Mutating a nanobody against a Sinorhizobium BON domain-containing protein

The starting design was a nanobody (VHH) that sat across a BON domain-containing protein from Sinorhizobium, with CDR2 against a helix and CDR3 along a neighbouring loop and strand. All structures here, and all gains, losses and ties, were computed rather than measured.

Target sequence: MSDTSNIFHVFPKKTKKRSEEPDIETAVTQALSSTGALDASYVFVTADGAEVTLAGWVHTRREIATAIDIACSVSGVRAVRNELSLD

Starting nanobody: QVQLVESGGGLVQPGGSLRLSCAASGFTLSDYGVGWFRQDPGKEREFVAALTAGLGITAYADSVKGRFTISRDNAKNTLYLQMNNPKPEDTAVYYCARTDEDYIALDDDLYDYWGQGTQVTVSS

A model of the two together, with the target as the first chain:
Amino acid sequence: MSDTSNIFHVFPKKTKKRSEEPDIETAVTQALSSTGALDASYVFVTADGAEVTLAGWVHTRREIATAIDIACSVSGVRAVRNELSLD
Amino acid sequence: QVQLVESGGGLVQPGGSLRLSCAASGFTLSDYGVGWFRQDPGKEREFVAALTAGLGITAYADSVKGRFTISRDNAKNTLYLQMNNPKPEDTAVYYCARTDEDYIALDDDLYDYWGQGTQVTVSS
Repeated sequence: MSDTSNIFHVFPKKTKKRSEEPDIETAVTQALSSTGALDASYVFVTADGAEVTLAGWVHTRREIATAIDIACSVSGVRAVRNELSLD
Repeated sequence: QVQLVESGGGLVQPGGSLRLSCAASGFTLSDYGVGWFRQDPGKEREFVAALTAGLGITAYADSVKGRFTISRDNAKNTLYLQMNNPKPEDTAVYYCARTDEDYIALDDDLYDYWGQGTQVTVSS
């Protein structure tokens, strides 16, 4: 697979959010807060289409990896950008 | 010109180990998100592992967690996949790939350059 243009055409499976279906940003936020495997109190999730950015602070490098793993597991996520810092 | 060349594939016994290499040229590996994918004949290409630029944060497919390790050697500009305790289900052609952003990319269409692949066969 060598098509570099795919990055500019993020998967627009849904053109508009329906009111009864959680968007990716909400779904990732809920997954992080419900895990018990990290303190997500200062983790902030944003999404641009199917690309999720994790920003804010966690306590350990292992928690960064855990947060990214959880975000990658959420349906519809196609990429995860790490902007987390250690506190 | 950007090039990725995989090597190290071959026949391995279940429970053994194998290390795949991906030599990069035309770019600095640590400046990009990079990953490993695999494909059986007749199946879709499957995400295996990825490594971010800079800090080298890793992510793995559930099917390989605890058994495979992605890493890179910046001095050699080479990406690795250490395959421990391989199973027959790991038999596939393995590809390394680069994305132009510093993120973990799960879909193969988010990667802009690909190697030719190296065959790994785990005996049954």

Numbering runs sequentially along each chain, not by an antibody scheme. On the helix, binder Leu55 made a backbone hydrogen bond to target Arg61, binder Ile57 rested on target Ile64 and Ile68, and framework Lys65 paired with target Asp69. In CDR3, Ile104 and Leu106 bonded backbone to backbone with target Val80 and Arg78, respectively. Binder Glu101 and Asp107 formed salt bridges with target Arg81 and Arg78, while binder Tyr103 and Leu110 added packing. All mutations below were in the binder, each made on the incumbent, the best design so far.

Glutamine in place of Asp108 performed about the same in silico, so the starting design stayed. Neither side chain held a steady target contact from this CDR3 position, suggesting that the charge mattered little. Binder Ile104 picked up packing against target Ile68, to no evident benefit.

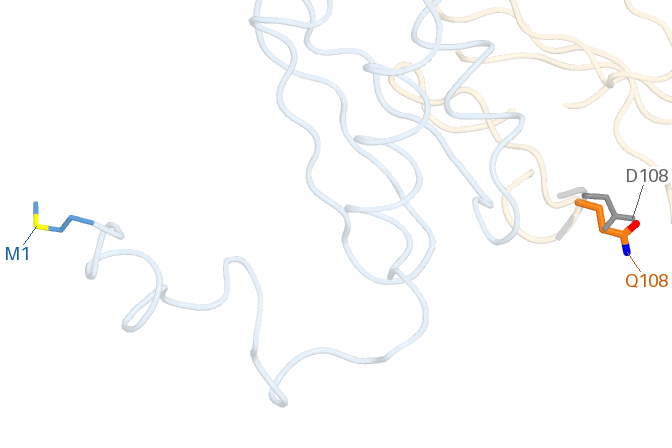
Glutamine in place of Asp108 is shown with target Met1, with the old side chain gray, the new one orange and the target blue. Only one of the repeated predictions is pictured each time, with dashes for its possible hydrogen bonds; the text goes by what most predictions agree on, which may be fewer bonds.

With phenylalanine in place of Ile104, the modelled interaction got far weaker. Isoleucine had bonded to the backbone of target Val80, whereas the variant could not be placed reliably. A rigid ring may have been too bulky to let the backbones meet.

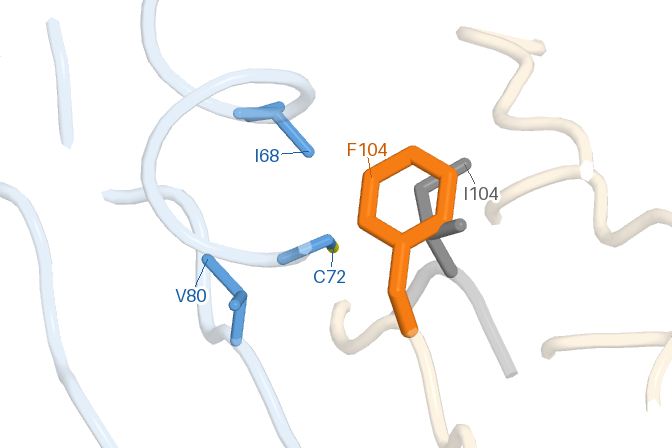
Phenylalanine in place of Ile104 is shown with target Ile68, Cys72 and Val80.

Glycine in place of Ala53 outperformed the starting design in silico and became the incumbent. This CDR2 position had no lasting target contact before or after, so contacts did not explain the gain. Glycine allows backbone angles that alanine disfavors, which may have helped the loop settle.

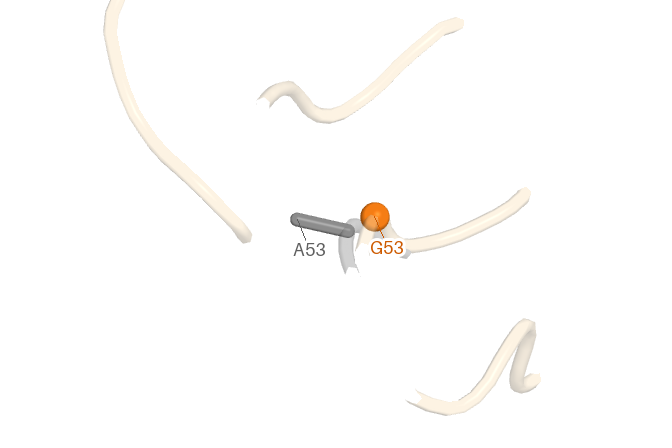
Glycine in place of Ala53 is shown with no target residue near enough to draw.

Arginine in place of Ile104, with aspartate in place of Leu110, was predicted to destabilize the complex severely. The original residues had bonded to target Val80 and leaned on target Arg78, respectively, but the variant had no dependable binding arrangement. Shielding a new charge from water could have been costly at either site.

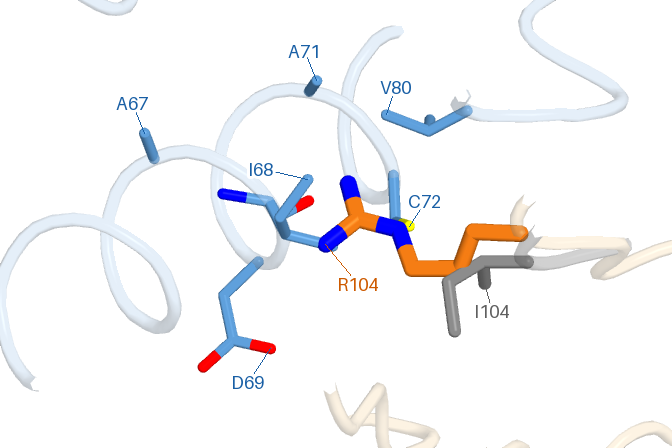
Arginine in place of Ile104 is overlaid on the earlier pose, with target Ala67, Ile68, Asp69, Ala71, Cys72 and Val80.

A variant with isoleucine in place of Leu55 and arginine in place of Ala59 underperformed in silico. Position 55 kept its backbone bond to target Arg61. Ala59 had only grazed target Cys72, while arginine packed against it, made a salt bridge and hydrogen bond with target Asp69, and bonded to target Ser73. Immobilizing a long, charged side chain may have cost more than those contacts returned, or the branched isoleucine may have strained CDR2.

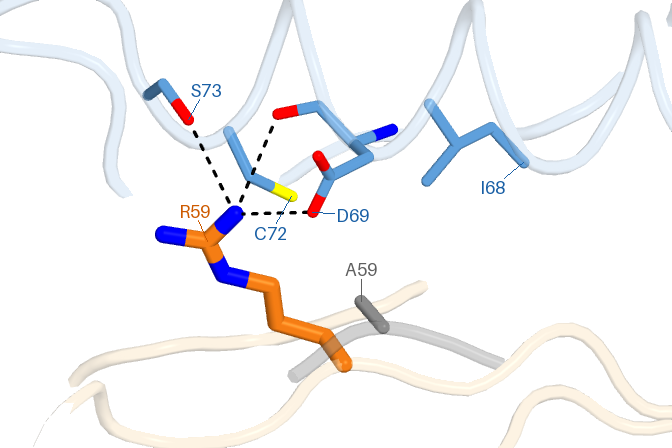
Arginine in place of Ala59 is shown with target Ile68, Asp69, Cys72 and Ser73.

Tyrosine in place of Ile104 made the modelled interaction much weaker. As with phenylalanine, a pose with a backbone bond to target Val80 gave way to an uncertain one, again suggesting too little room for a ring.

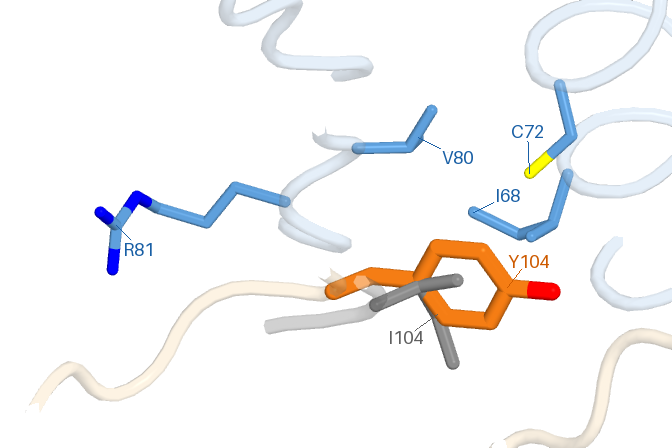
Tyrosine in place of Ile104 is overlaid on the earlier pose, with target Ile68, Cys72, Val80 and Arg81.

Combining histidine in place of Glu101 with leucine in place of Ile104 was predicted to destabilize the complex greatly. Leucine preserved the bond to target Val80, but histidine only brushed target Arg81, where glutamate had made a salt bridge. Binder Leu55 also lost its bond to target Arg61. The missing charge, the altered branching at 104, or both could have been responsible.

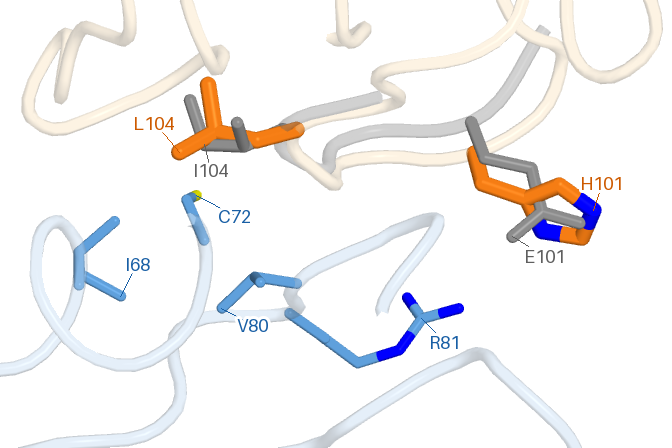
Leucine in place of Ile104 and histidine in place of Glu101 are shown with target Ile68, Cys72, Val80 and Arg81.

Histidine in place of Ile57, together with phenylalanine in place of Leu106, underperformed by a wide margin in silico. Histidine kept target Ile68 but traded target Ile64 for Ala65. Phenylalanine retained leucine's contacts with target Cys72 and Arg78 and added Val77, while binder Leu55 lost its bond to target Arg61. A polar ring may have suited the helix's nonpolar patch poorly, though the mutations were not separated.

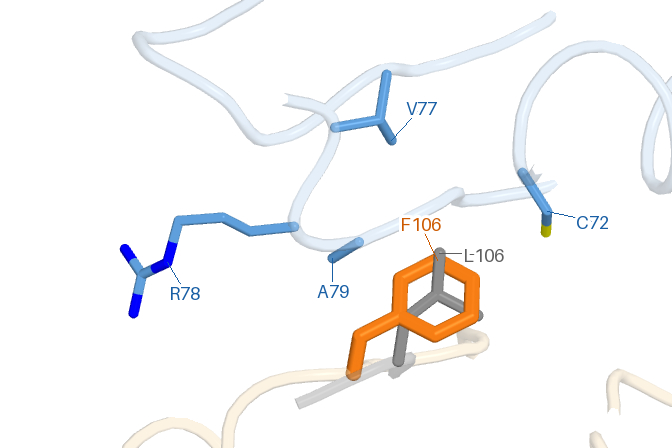
Phenylalanine in place of Leu106 is shown with target Cys72, Val77, Arg78 and Ala79.

With glutamate in place of Leu55, the modelled interaction got stronger, and the mutation joined Gly53 in the incumbent. The backbone hydrogen bond to target Arg61 was replaced by a salt bridge to the same residue. Offering that arginine an opposite charge plausibly accounted for the gain in this background.

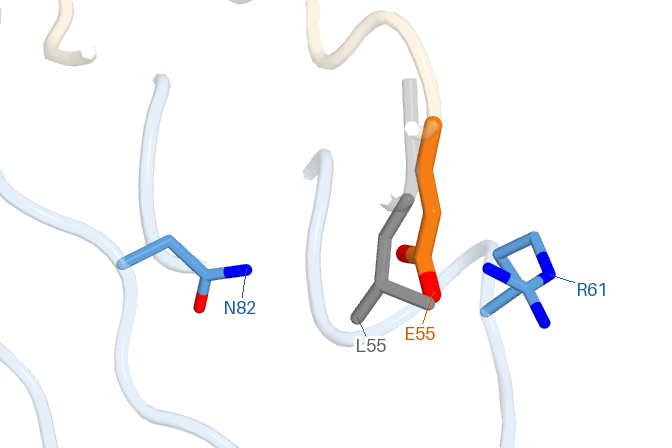
Glutamate in place of Leu55 is shown with target Arg61 and Asn82.

Aspartate in place of Leu106 was predicted to destabilize the complex sharply. In the incumbent, leucine lay against target Cys72, Val77 and Arg78 and bonded to the Arg78 backbone; the variant yielded no trustworthy pose. Despite the nearby arginine, this spot seemed to call for nonpolar packing that a short carboxylate could not supply.

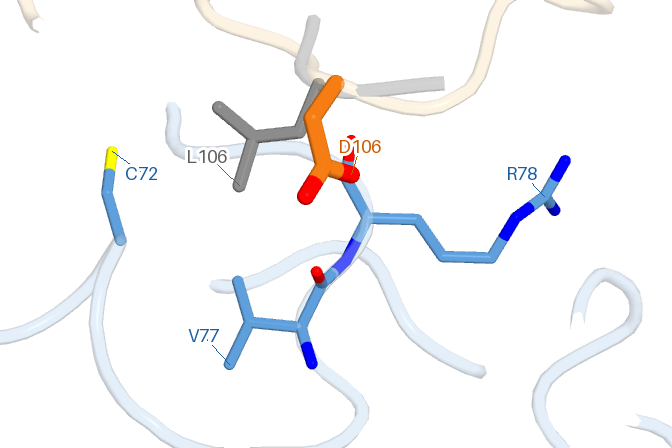
Aspartate in place of Leu106 is overlaid on the earlier pose, with target Cys72, Val77 and Arg78.

Threonine in place of Tyr103 left the modelled interaction essentially unchanged and was not kept. Tyrosine had covered target Ala79 and Arg81, which threonine only skimmed. Binder Asp100 took over from Glu101 as the partner of target Arg81, and binder Asp102 gained a backbone bond with target Asn82. Binder Ile104 also reached target Ile68, while binder Leu106 left target Val77. These shifts may have offset the missing ring.

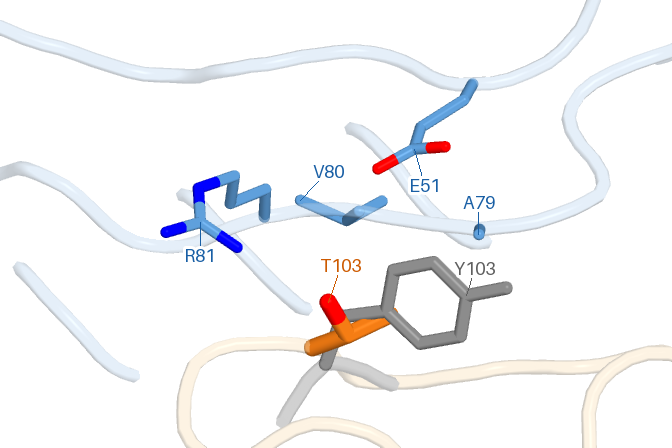
Threonine in place of Tyr103 is shown with target Glu51, Ala79, Val80 and Arg81.

Phenylalanine in place of Ile57, with asparagine in place of Asp112, was predicted to stabilize the complex, and both were carried forward. Ile57 had by then been packing only on target Ile68, whereas the ring spanned target Arg61, Ile64, Ala65 and Ile68. Binder Glu55 added a backbone bond to target Arg61, though binder Leu106 lost target Val77. Position 112 made no steady contact either way, so broader helix coverage was a plausible explanation, but neither mutation was tested alone.

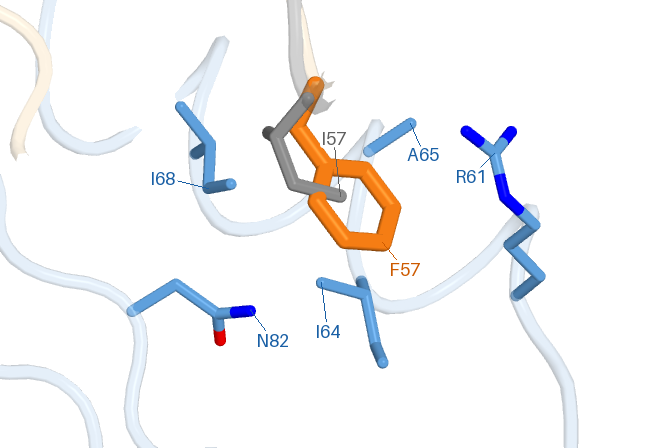
Phenylalanine in place of Ile57 is shown with target Arg61, Ile64, Ala65, Ile68 and Asn82.

Leucine in place of Glu55, a reversion, roughly tied with the incumbent in silico, so glutamate stayed. The salt bridge to target Arg61 disappeared while the backbone bond survived. With binder Phe57 now lying against that arginine, the charge pair may have mattered less than before.

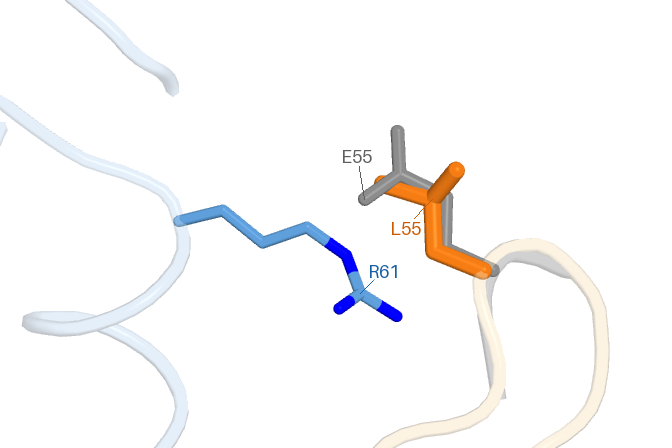
Leucine in place of Glu55 is shown with target Arg61.

With tyrosine in place of Phe57 and proline in place of Ala105, the modelled interaction got far weaker. Target Arg61 lost both the ring's packing and the backbone bond from binder Glu55. Proline, like alanine, hardly reached target Arg78 and Ala79. New contacts from binder Ala59, Lys65 and Leu106 to target Cys72, Ser73 and Val77, respectively, did not compensate. The hydroxyl may have displaced the ring, or proline may have distorted CDR3 between its backbone bonds.

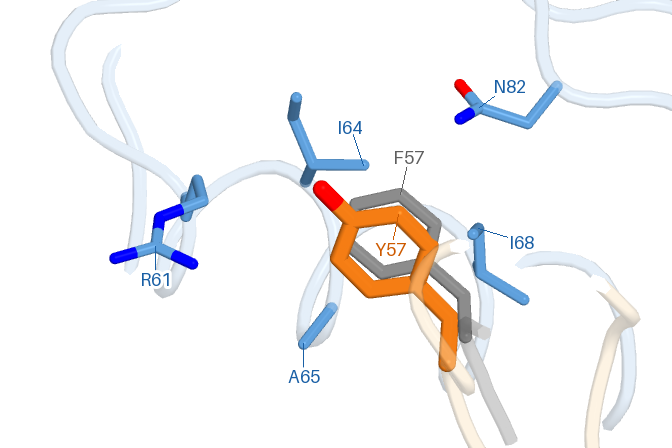
Tyrosine in place of Phe57 is shown with target Arg61, Ile64, Ala65, Ile68 and Asn82.

A variant carrying tyrosine in place of Glu101 and glutamine in place of Ile104 underperformed heavily in silico. Tyrosine gave up the salt bridge to target Arg81 and found no stable partner. Glutamine kept the contacts with target Cys72 and Val80 and added Ile68, and binder Ala59, Lys65 and Leu106 gained the same contacts as in the preceding variant. Either the lost charge or the added polarity at 104 could have hurt.

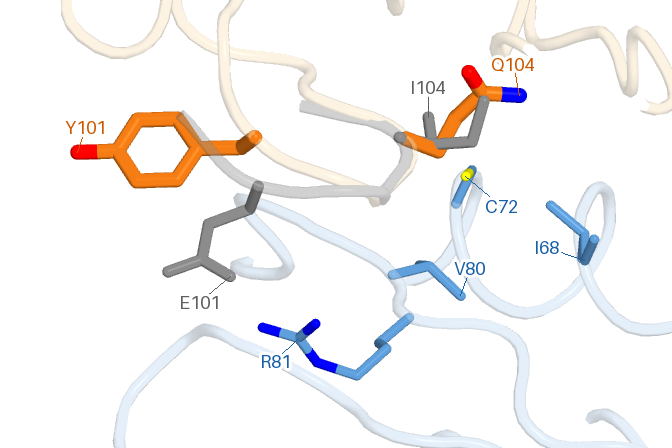
Glutamine in place of Ile104 and tyrosine in place of Glu101 are shown with target Ile68, Cys72, Val80 and Arg81.

Glutamine in place of Ile104, on its own, was predicted to destabilize the complex greatly. It again held target Cys72 and the Val80 backbone and reached target Ile68, while binder Ala59 gained packing on target Cys72. Lost contacts therefore did not explain the result. More likely, a polar amide was poorly accommodated among nonpolar neighbours.

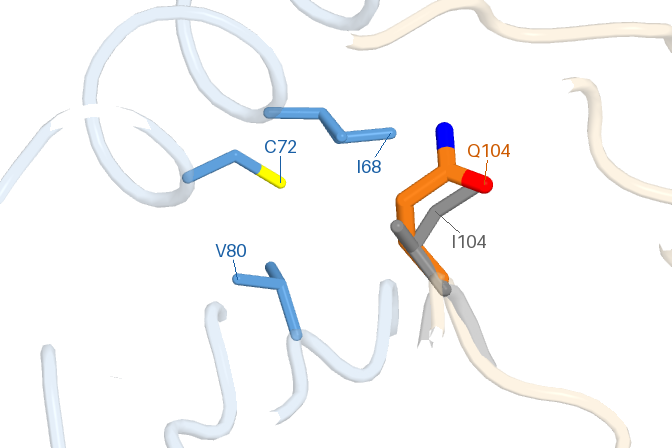
Glutamine in place of Ile104 is shown with target Ile68, Cys72 and Val80.

The best design overall carried glycine in place of Ala53, glutamate in place of Leu55, phenylalanine in place of Ile57 and asparagine in place of Asp112. It far outperformed the start in silico, with a confidently predicted interface.

Final nanobody: QVQLVESGGGLVQPGGSLRLSCAASGFTLSDYGVGWFRQDPGKEREFVAALTGGEGFTAYADSVKGRFTISRDNAKNTLYLQMNNPKPEDTAVYYCARTDEDYIALDDDLYNYWGQGTQVTVSS

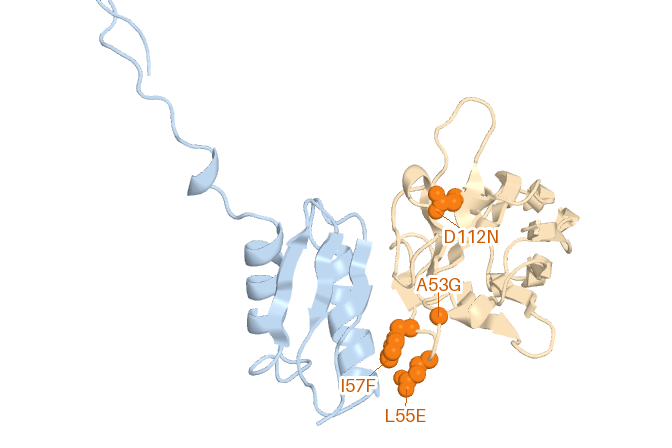
The final complex is shown with the target pale blue, the binder pale orange and the side chains that differ from the start as orange spheres.

Against this target, the predictions favored a CDR3 bonded to the backbone of target Val80 and Arg78, with aliphatic side chains at binder positions 104 and 106. Every variant that replaced Ile104 or Leu106 fared far worse. Acidic residues met the target's arginines: binder Glu101 paired with Arg81, and binder Asp107 and Asp109 with Arg78, against which binder Leu110 also packed. Binder positions 103 and 108 each tolerated the one substitution tried.

Along the helix, the predictions favored binder Phe57, tested alongside Asn112, over the patch around target Ile64 and Ile68, with glycine at binder position 53 and framework Lys65 still paired with target Asp69. Glutamate at binder position 55 helped initially but later appeared dispensable. The clearest things to avoid were an aromatic ring or polar amide at 104 and an acid at 106. Extra contacts alone were a poor guide, since several variants gained them while the modelled interaction got weaker.